Target, a TonB C-terminal domain-containing protein from Bacteroidota: MNPDLPVVMVVARDGSRSMFAAAEHSYLREEISKGIPFPDFARICHLEGVVNVRISTDCDGQVTVSDSTGSHPGLLGYVTDCLNSMVLRAEDSKSRDYKLMLKFTMY

Starting nanobody, numbered sequentially along the chain: QVQLQESGGGLVQAGGSLRLSCKASGIISRFTIMTWYRQAPGKERELVALILSGGITVTVDSVKGRFTISRDNVQNTVYLEMNNLKPEDTAVYYCNARDVRLRVDYWGQGTQVTVSS

A model of the two together, with the target as the first chain:
């Protein structure tokens, strides 16, 4: 357990369980988790919660947040800023959509 | 490289007000989090308030309602409006910029705020 990282869950749009989808989800989870460290302000202010987001990736791997909800505006804004700053590995030159859930829990 | 320059500190009587400024020079990513910290003598540096690129702010409970952080993206400047100042607010106030993509922190030199009773 790494207290410096959120728990990230990828919720595929169609619920795919193919071998390619699983590998893609594992890569995405790891990159998102590393790219969104547990923020210091959340520890200091004792903020816990869940952020649900819909993201898309373009052919260059640029991430864009298209929809987001969360229990705390600070966590939501932080996650959105981090995600919109990301560039992921380009996959086959097609855009893709993902639903993500990020859970911030203090231990 | 980003350089941060704080100003606006000084000596003020309890109950008074000050406005701190932090001007950034150099290129600031639109995904930069700007934060005010403070450090009193003999104490660890502590977070005061931050503002996210989208304008959402987070303020610690001890100064909530008295301190307000704001940003002017045209001037590349962040402000900390401090009202109803108390002697326990006496500290060196530091501006921090964190680029979330590069995961790099930039710090200013600090500005002294002294609140007399």
């Amino acid at each position: 357990m790494n207290p410096d990282l959120p728990v990230v869950m990828v919720v595929a749009r169609d619920g795919s369980r193919s071998m390619f989808a699983a590998a893609e989800h594992s890569y995405l989870r790891e990159e998102i988790s590393k790219g969104i460290p547990f923020p210091d302000f959340a520890r200091i202010c004792h903020l816990e919660g869940v952020v649900n987001v819909r993201i898309s990736t373009d052919c260059d791997g640029q991430v864009t947040v298209s929809d987001s909800t969360g229990s705390h505006p600070g966590l939501l804004g932080y996650v959105t800023d981090c995600l919109n700053s990301m560039v992921l590995r380009a996959e086959d030159s097609k855009s893709r959509d993902y639903k993500l859930m990020l859970k911030f829990t203090m231990y | 490289q980003v350089q941060l320059q704080e100003s606006g500190g000084g000596l003020v009587q309890a109950g008074g007000s000050l406005r701190l400024s932090c001007k950034a020079s150099g290129i600031i990513s639109r995904f930069t989090i700007m934060t005010w910290y403070r450090q009193a003598p003999g104490k660890e540096r502590e977070l005061v308030a931050l503002i996210l690129s989208g304008g959402i702010t987070v303020t610690v409970d001890s100064v909530k309602g008295r301190f307000t952080i704001s940003r002017d993206n045209v001037q590349n400047t962040v402000y900390l409006e401090m009202n109803n100042l108390k002697p326990e607010d006496t500290a060196v106030y530091y501006c921090n910029a964190r680029d979330v993509r590069l995961r790099v922190d930039y710090w200013g030199q600090g500005t002294q705020v002294t609140v007399s009773s």

All structures and binding effects described here are computed predictions, not measurements.

## Variant 1

What's the binding verdict on the binder mutations F31P, L50R and G54F?

Result: Unfavorable, with much weaker predicted binding than the starting design. Originally, binder Phe31 rests against target Asn84 and Ser85, Leu50 against target Phe41, and Gly54 grazes target Asp81. The variant has no reliable pose, so its contacts are unknown, but a charged arginine plausibly suits Phe41 poorly.

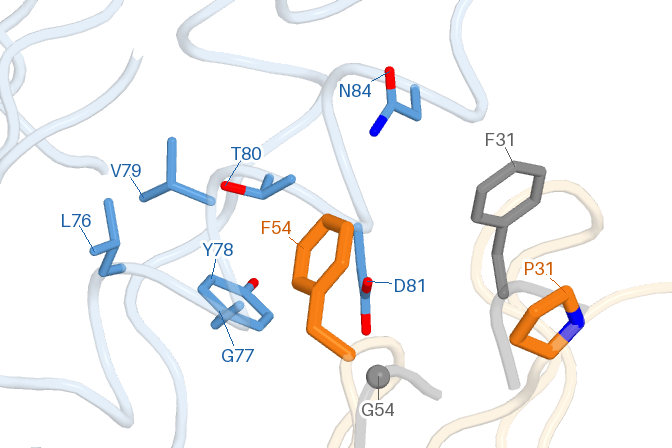
G54F and F31P laid onto the earlier pose near target Asp81 and Asn84, with old side chains gray, new ones orange and target residues blue. Each close-up shows one of several predicted models, with close polar atoms joined by dashes; some don't hold up in repeat predictions, and the text doesn't count them.

## Variant 2

Would the binder bind better or worse after F31Y, G54K and R101L?

Result: Worse, by prediction. Tyr31 keeps phenylalanine's contacts and adds target Asp81, while Leu101 meets target Ser85 as arginine did. Lys54 finds no lasting partner. These contacts do not explain the loss.

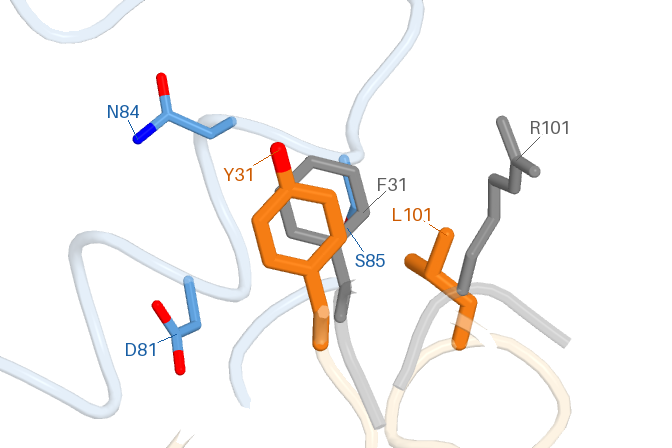
F31Y and R101L beside target Asp81, Asn84 and Ser85.

## Variant 3

Where does the combination I56T, V58I and R98E belong: stronger binder, weaker binder, or no change?

Result: Stronger binder, as modelled. In CDR2, Thr56 keeps the contact with target Pro73, and Ile58 stays on target Phe41, perhaps filling the space better with its extra carbon. Position 98 has no stable contact either way. Binder Arg103 trades a hydrogen bond to the target's Lys34 backbone for contact with Pro37. All three mutations carry forward into the current lead.

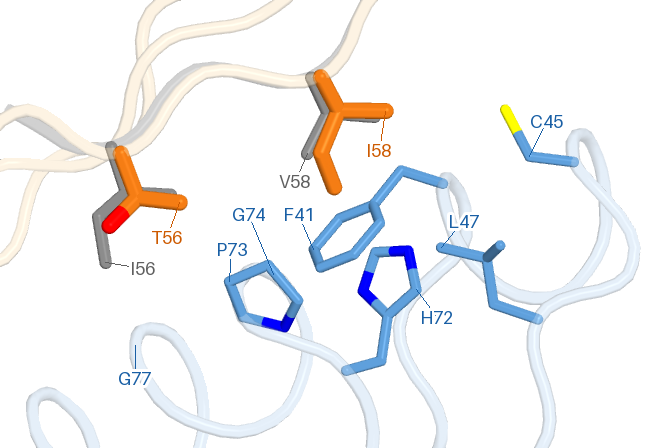
V58I and I56T near target Phe41, Pro73 and Gly74.

## Variant 4

Do F31M and L50H improve complementarity with the target?

Result: No, predicted binding worsens sharply, and no dependable pose emerges. In the current lead, Phe31 lies against target Asp81, Asn84 and Ser85, and Leu50 against target Phe41. The more polar histidine may be a poor partner for that ring, though Met31 could also contribute.

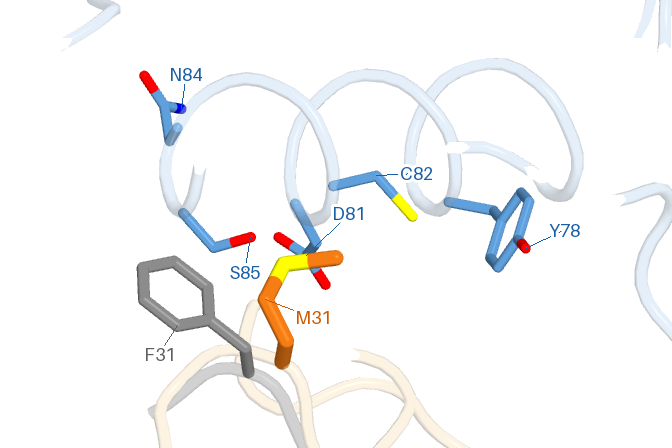
F31M laid onto the earlier pose near target Asp81, Asn84 and Ser85.

## Variant 5

Could F31Y, L50N and L52I boost affinity?

Result: No, they are expected to reduce it greatly, and the binder cannot be placed reliably. Leu52 normally covers target Gly74 and Gly77, where the absence of side chains exposes the helix backbone. Isoleucine branches earlier and may fit there poorly, while Asn50 deprives target Phe41 of a nonpolar partner. Tyr31's share is unclear.

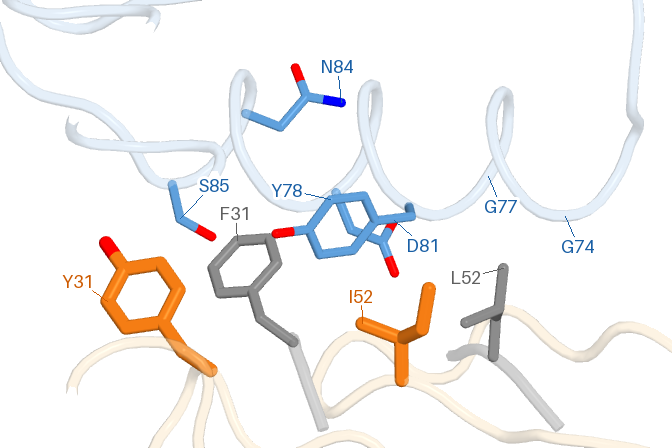
L52I and F31Y near target Gly74, Gly77 and Asp81.

## Variant 6

Is the L52N, I58Q and R101N variant a stronger or weaker binder than the current lead?

Result: Far weaker in the prediction, with no trustworthy pose. Leu52 covered the target's helix glycines, Ile58 met target Phe41, and Arg101 met target Ser85. Turning two hydrophobic contact residues into polar amides is a likely cause.

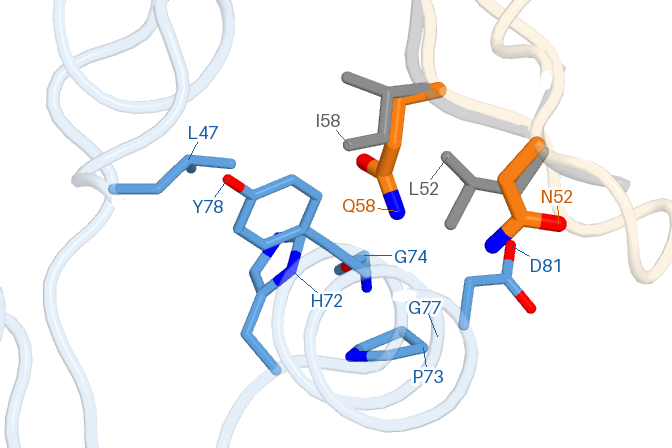
I58Q and L52N laid onto the earlier pose near target Pro73, Gly74 and Gly77.

## Variant 7

What's the binding verdict on G54K and V100Q?

Result: Unfavorable, with much weaker computed binding and an unresolved pose. Val100 in CDR3 had rested on target Cys82, a contact that polar glutamine may not suit. Lys54 could in principle attract target Asp81, but the loop may need glycine's small size or flexibility more.

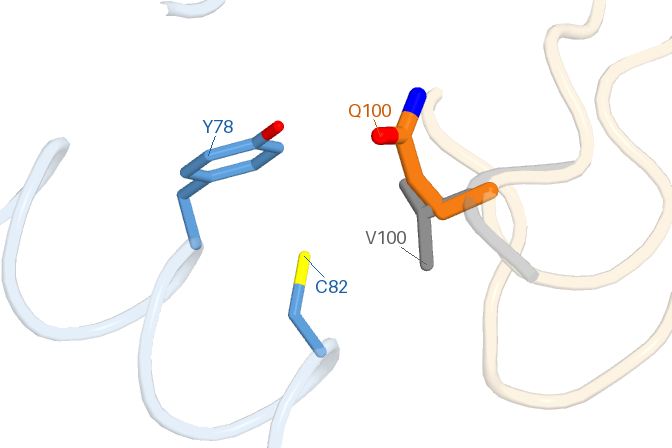
V100Q laid onto the earlier pose beside target Tyr78 and Cys82.

## Variant 8

Would the binder bind better or worse after I33L, T56Q and V100R?

Result: Much worse, according to the prediction. Leu33 loses isoleucine's contact with target Tyr78, and Gln56 leaves target Pro73 to brush Gly77. Arg100 gives up target Cys82 for a hydrogen bond to the Gly35 backbone. Binder Leu52 picks up Tyr78, but the gains apparently cannot replace the lost packing.

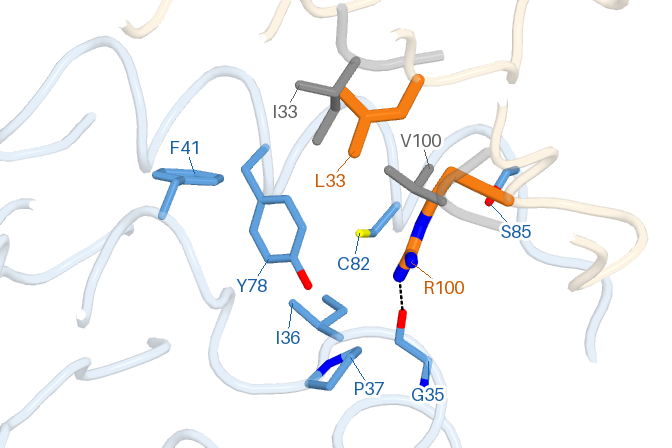
V100R and I33L near target Gly35, Tyr78 and Cys82.

## Variant 9

Which bin fits T56V with V100L: stronger binder, weaker binder, or no change?

Result: Stronger binder, by prediction. Leu100 keeps target Cys82 and extends to Asp81, while Val56 only skims target Pro73 and Gly74. Binder Leu52 gains target Tyr78 and Arg101 hydrogen-bonds to target Gln62, though CDR3 loses packing on target Ser85 and Pro37. The benefit may come from this wider adjustment. Both mutations join the current lead.

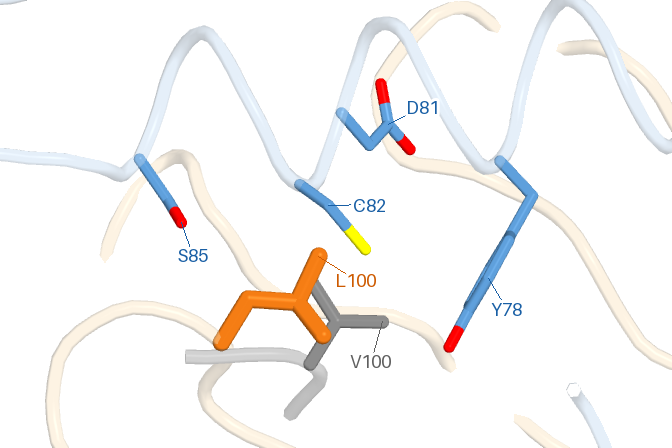
V100L among target Tyr78, Asp81, Cys82 and Ser85.

## Variant 10

Do F31D and I58S improve the fit at the interface?

Result: No, modelled binding worsens greatly. The binder adopts a different pose, in which Asp31 lacks phenylalanine's contacts with target Asn84 and Ser85. Ser58 hydrogen-bonds to the target's Gly74 backbone, probably a poor exchange for isoleucine's packing against Phe41 and Gly74.

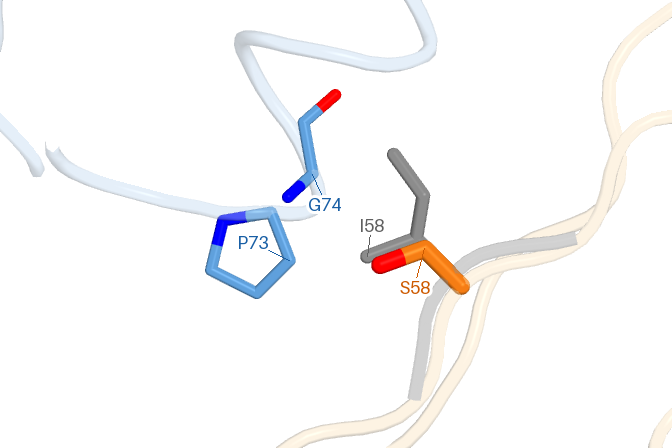
I58S near target Pro73 and Gly74, with the old binder laid onto the new pose.

## Variant 11

Could R30K, V56T and L100V boost affinity?

Result: No, predicted affinity falls. Position 30 has no lasting contact either way, and the other mutations undo variant 9. Thr56 settles back on target Pro73, but Val100 no longer reaches target Asp81, Leu52 loses target Tyr78, and Arg101 loses its hydrogen bonds. The reversal probably explains the decline.

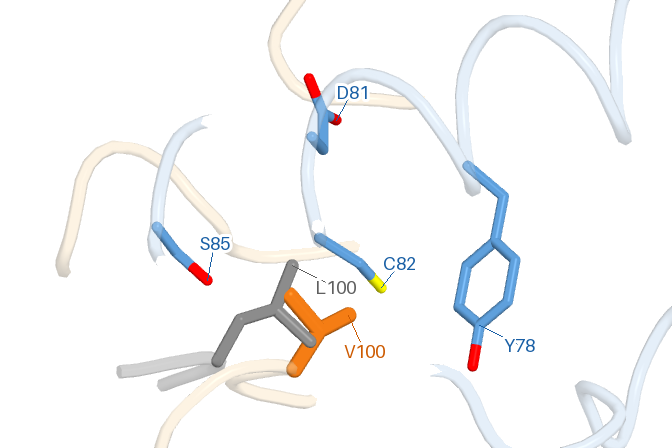
L100V beside target Tyr78, Asp81 and Cys82.

## Variant 12

Is the G54R, I58V and L100V variant stronger or weaker than the current lead?

Result: Weaker, as computed. Arg54 lies against target Asp81 and Ser85, but the pose shifts: Val58 leaves target Phe41 for Pro73, and Val100 slips off target Cys82. Binder Ser53 loses its backbone hydrogen bond to Asp81, and Glu98 nears the like-charged target Asp40. Bulk at position 54 may be displacing the binder.

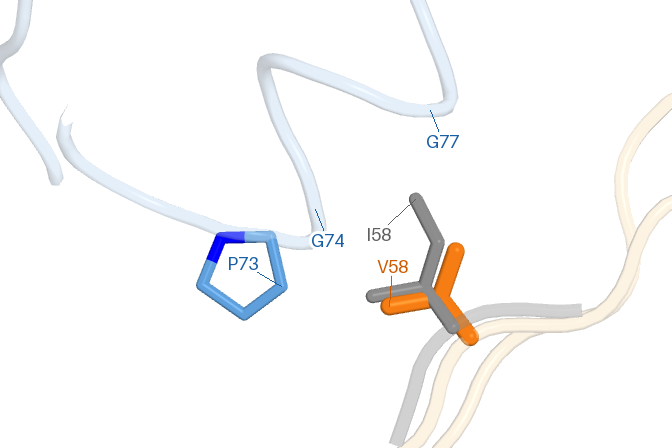
I58V near target Pro73, Gly74 and Gly77, with the old binder laid onto the new pose.

## Variant 13

What's the binding verdict on L50F and G54L?

Result: Unfavorable, with far weaker predicted binding and no credible pose. Leu50 sat against target Phe41 and Gly54 at the edge of target Asp81. Both replacements are larger and nonpolar, suggesting that hydrophobicity cannot make up for a poor fit.

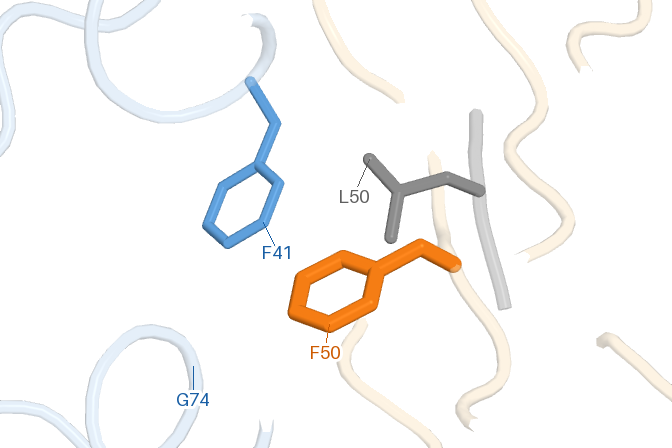
L50F near target Phe41 and Gly74.

## Variant 14

Would binding be better or worse after L50I, R101H and R103G?

Result: Much worse, as modelled. Ile50 still meets target Phe41. His101 keeps the hydrogen bond to the target's Ser85 backbone but loses Gln62, and Gly103 drops the bond to target Lys34. Altered shape at position 50 or a floppier CDR3 may add to these losses.

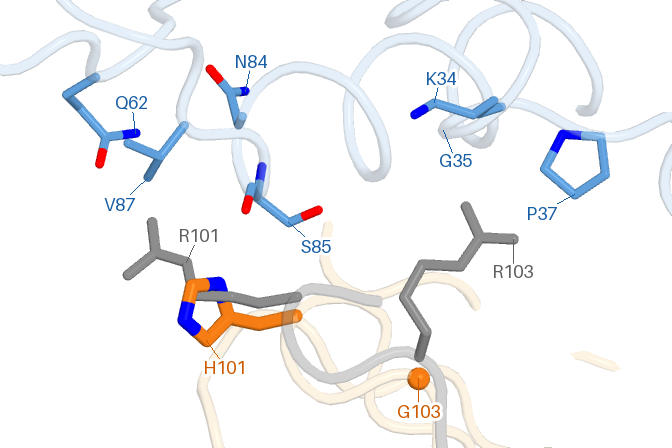
R101H and R103G near target Lys34, Gln62 and Ser85.

## Variant 15

Where does I33L with L52A belong: stronger binder, weaker binder, or no change?

Result: A much weaker binder is predicted, without a settled pose. Ile33 and Leu52 both touched target Tyr78, and Leu52 also covered Gly77. Reshaping one and shortening the other probably loosens the hold on this helix.

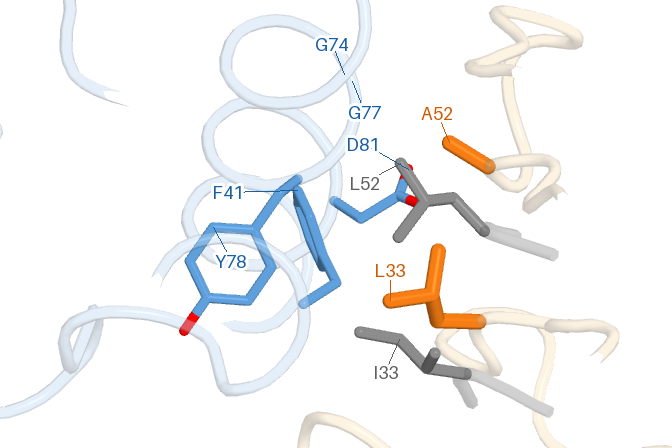
L52A and I33L near target Phe41, Gly77 and Tyr78.

## Variant 16

Do F31T, L52Y and S53G improve complementarity?

Result: No, computed binding drops steeply and the pose becomes uncertain. Gly53 lacks the hydroxyl that bonded to target Asp81, Tyr52 may be too large for leucine's place over target Gly77, and Thr31 removes the ring that met target Asn84 and Ser85. Any of these could contribute.

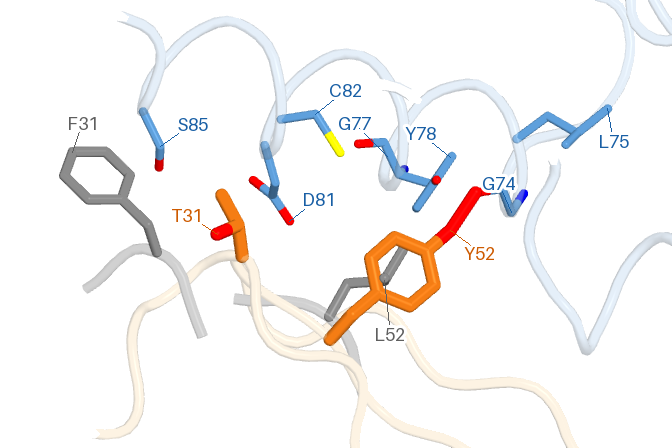
L52Y and F31T near target Gly77, Tyr78 and Asp81.

## Variant 17

Could D99S, L100V and R103S boost affinity?

Result: Yes, they are predicted to boost it. Neither serine holds a target contact, and Val100 trades target Asp81 for Pro37 while keeping Cys82. Binder Ile33 gains target Phe41, and Gly54 adds a backbone hydrogen bond to Asp81. These gains seem to outweigh Phe31's lost packing and the lost bonds to target Lys34 and Gln62. L100V also appeared in two losing variants, so context probably matters. All three mutations enter the current lead.

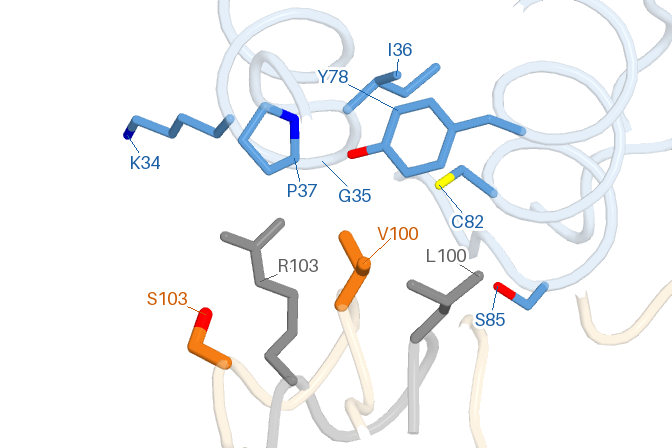
L100V and R103S near target Lys34, Pro37 and Cys82.

## Variant 18

Is the L52E, V56G and V100T variant stronger or weaker than the current lead?

Result: Far weaker by prediction, with no reliable placement. Glu52 puts a charge where leucine covered target Gly77 and Tyr78, and Thr100 puts a hydroxyl where valine met target Pro37 and Cys82. Burying either could be costly. Gly56 removes a side chain that made only glancing contacts.

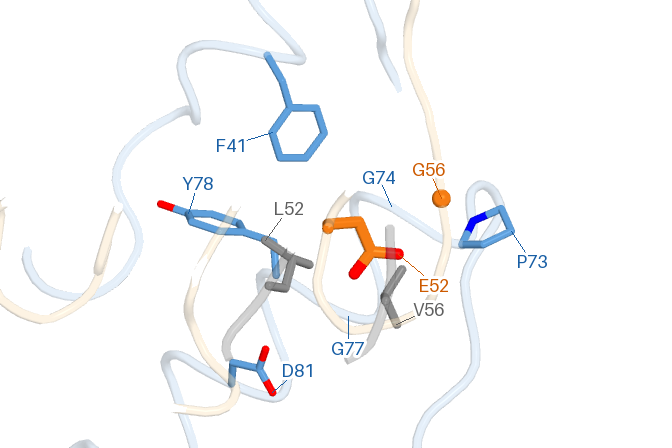
L52E and V56G near target Pro73, Gly77 and Tyr78.

## Variant 19

What's the binding verdict on L52I and I58M?

Result: Unfavorable, with much weaker expected binding and no convincing pose. Leu52 lay on target Gly77 and Tyr78, and Ile58 on target Phe41 and Gly74. Both mutations preserve hydrophobicity, so exact shape seems to matter at one or both sites.

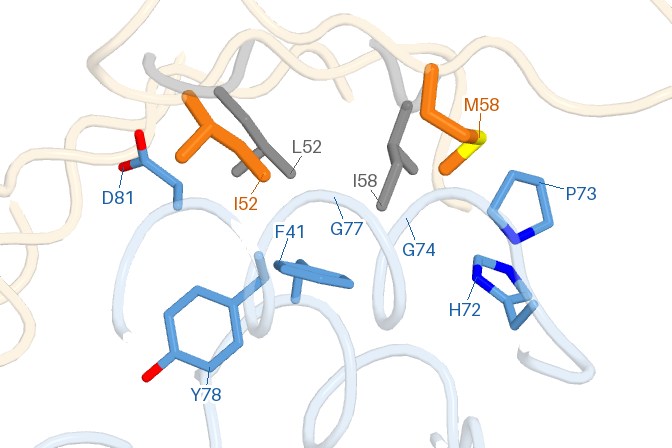
L52I and I58M near target Phe41, Gly74 and Tyr78.

## What the target wants

The best design is variant 17, predicted to bind far better than the start. It carries I56V, V58I, R98E, D99S and R103S, with position 100 back at valine.

Final sequence: QVQLQESGGGLVQAGGSLRLSCKASGIISRFTIMTWYRQAPGKERELVALILSGGVTITVDSVKGRFTISRDNVQNTVYLEMNNLKPEDTAVYYCNAESVRLSVDYWGQGTQVTVSS

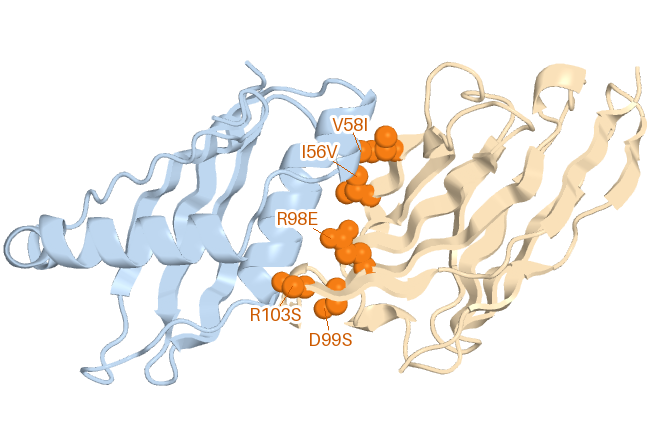
The final complex, with the target pale blue, the binder pale orange and side chains that differ from the start as orange spheres.

The predictions favor closely fitted aliphatic side chains against the target's helices. Binder Ile33, Leu50, Ile58 and framework Leu47 gather around target Phe41, with Leu47 also reaching target Ile44 and Ile58 reaching Gly74. Binder Leu52 covers target Gly77 and shares Tyr78 with Ile33. At position 100, valine or leucine suits target Cys82, depending on the surrounding residues. The polar anchor is target Asp81, which takes hydrogen bonds from binder Ser53 and the Gly54 backbone.

They also favor leaving Leu50, Leu52 and Gly54 alone, since every variant that changed one fared worse. Other things to avoid are leucine at position 33, polar residues at 58 or 100, and loss of the Ser53 hydroxyl. Because mutations always came in groups, these preferences remain inferences about each position.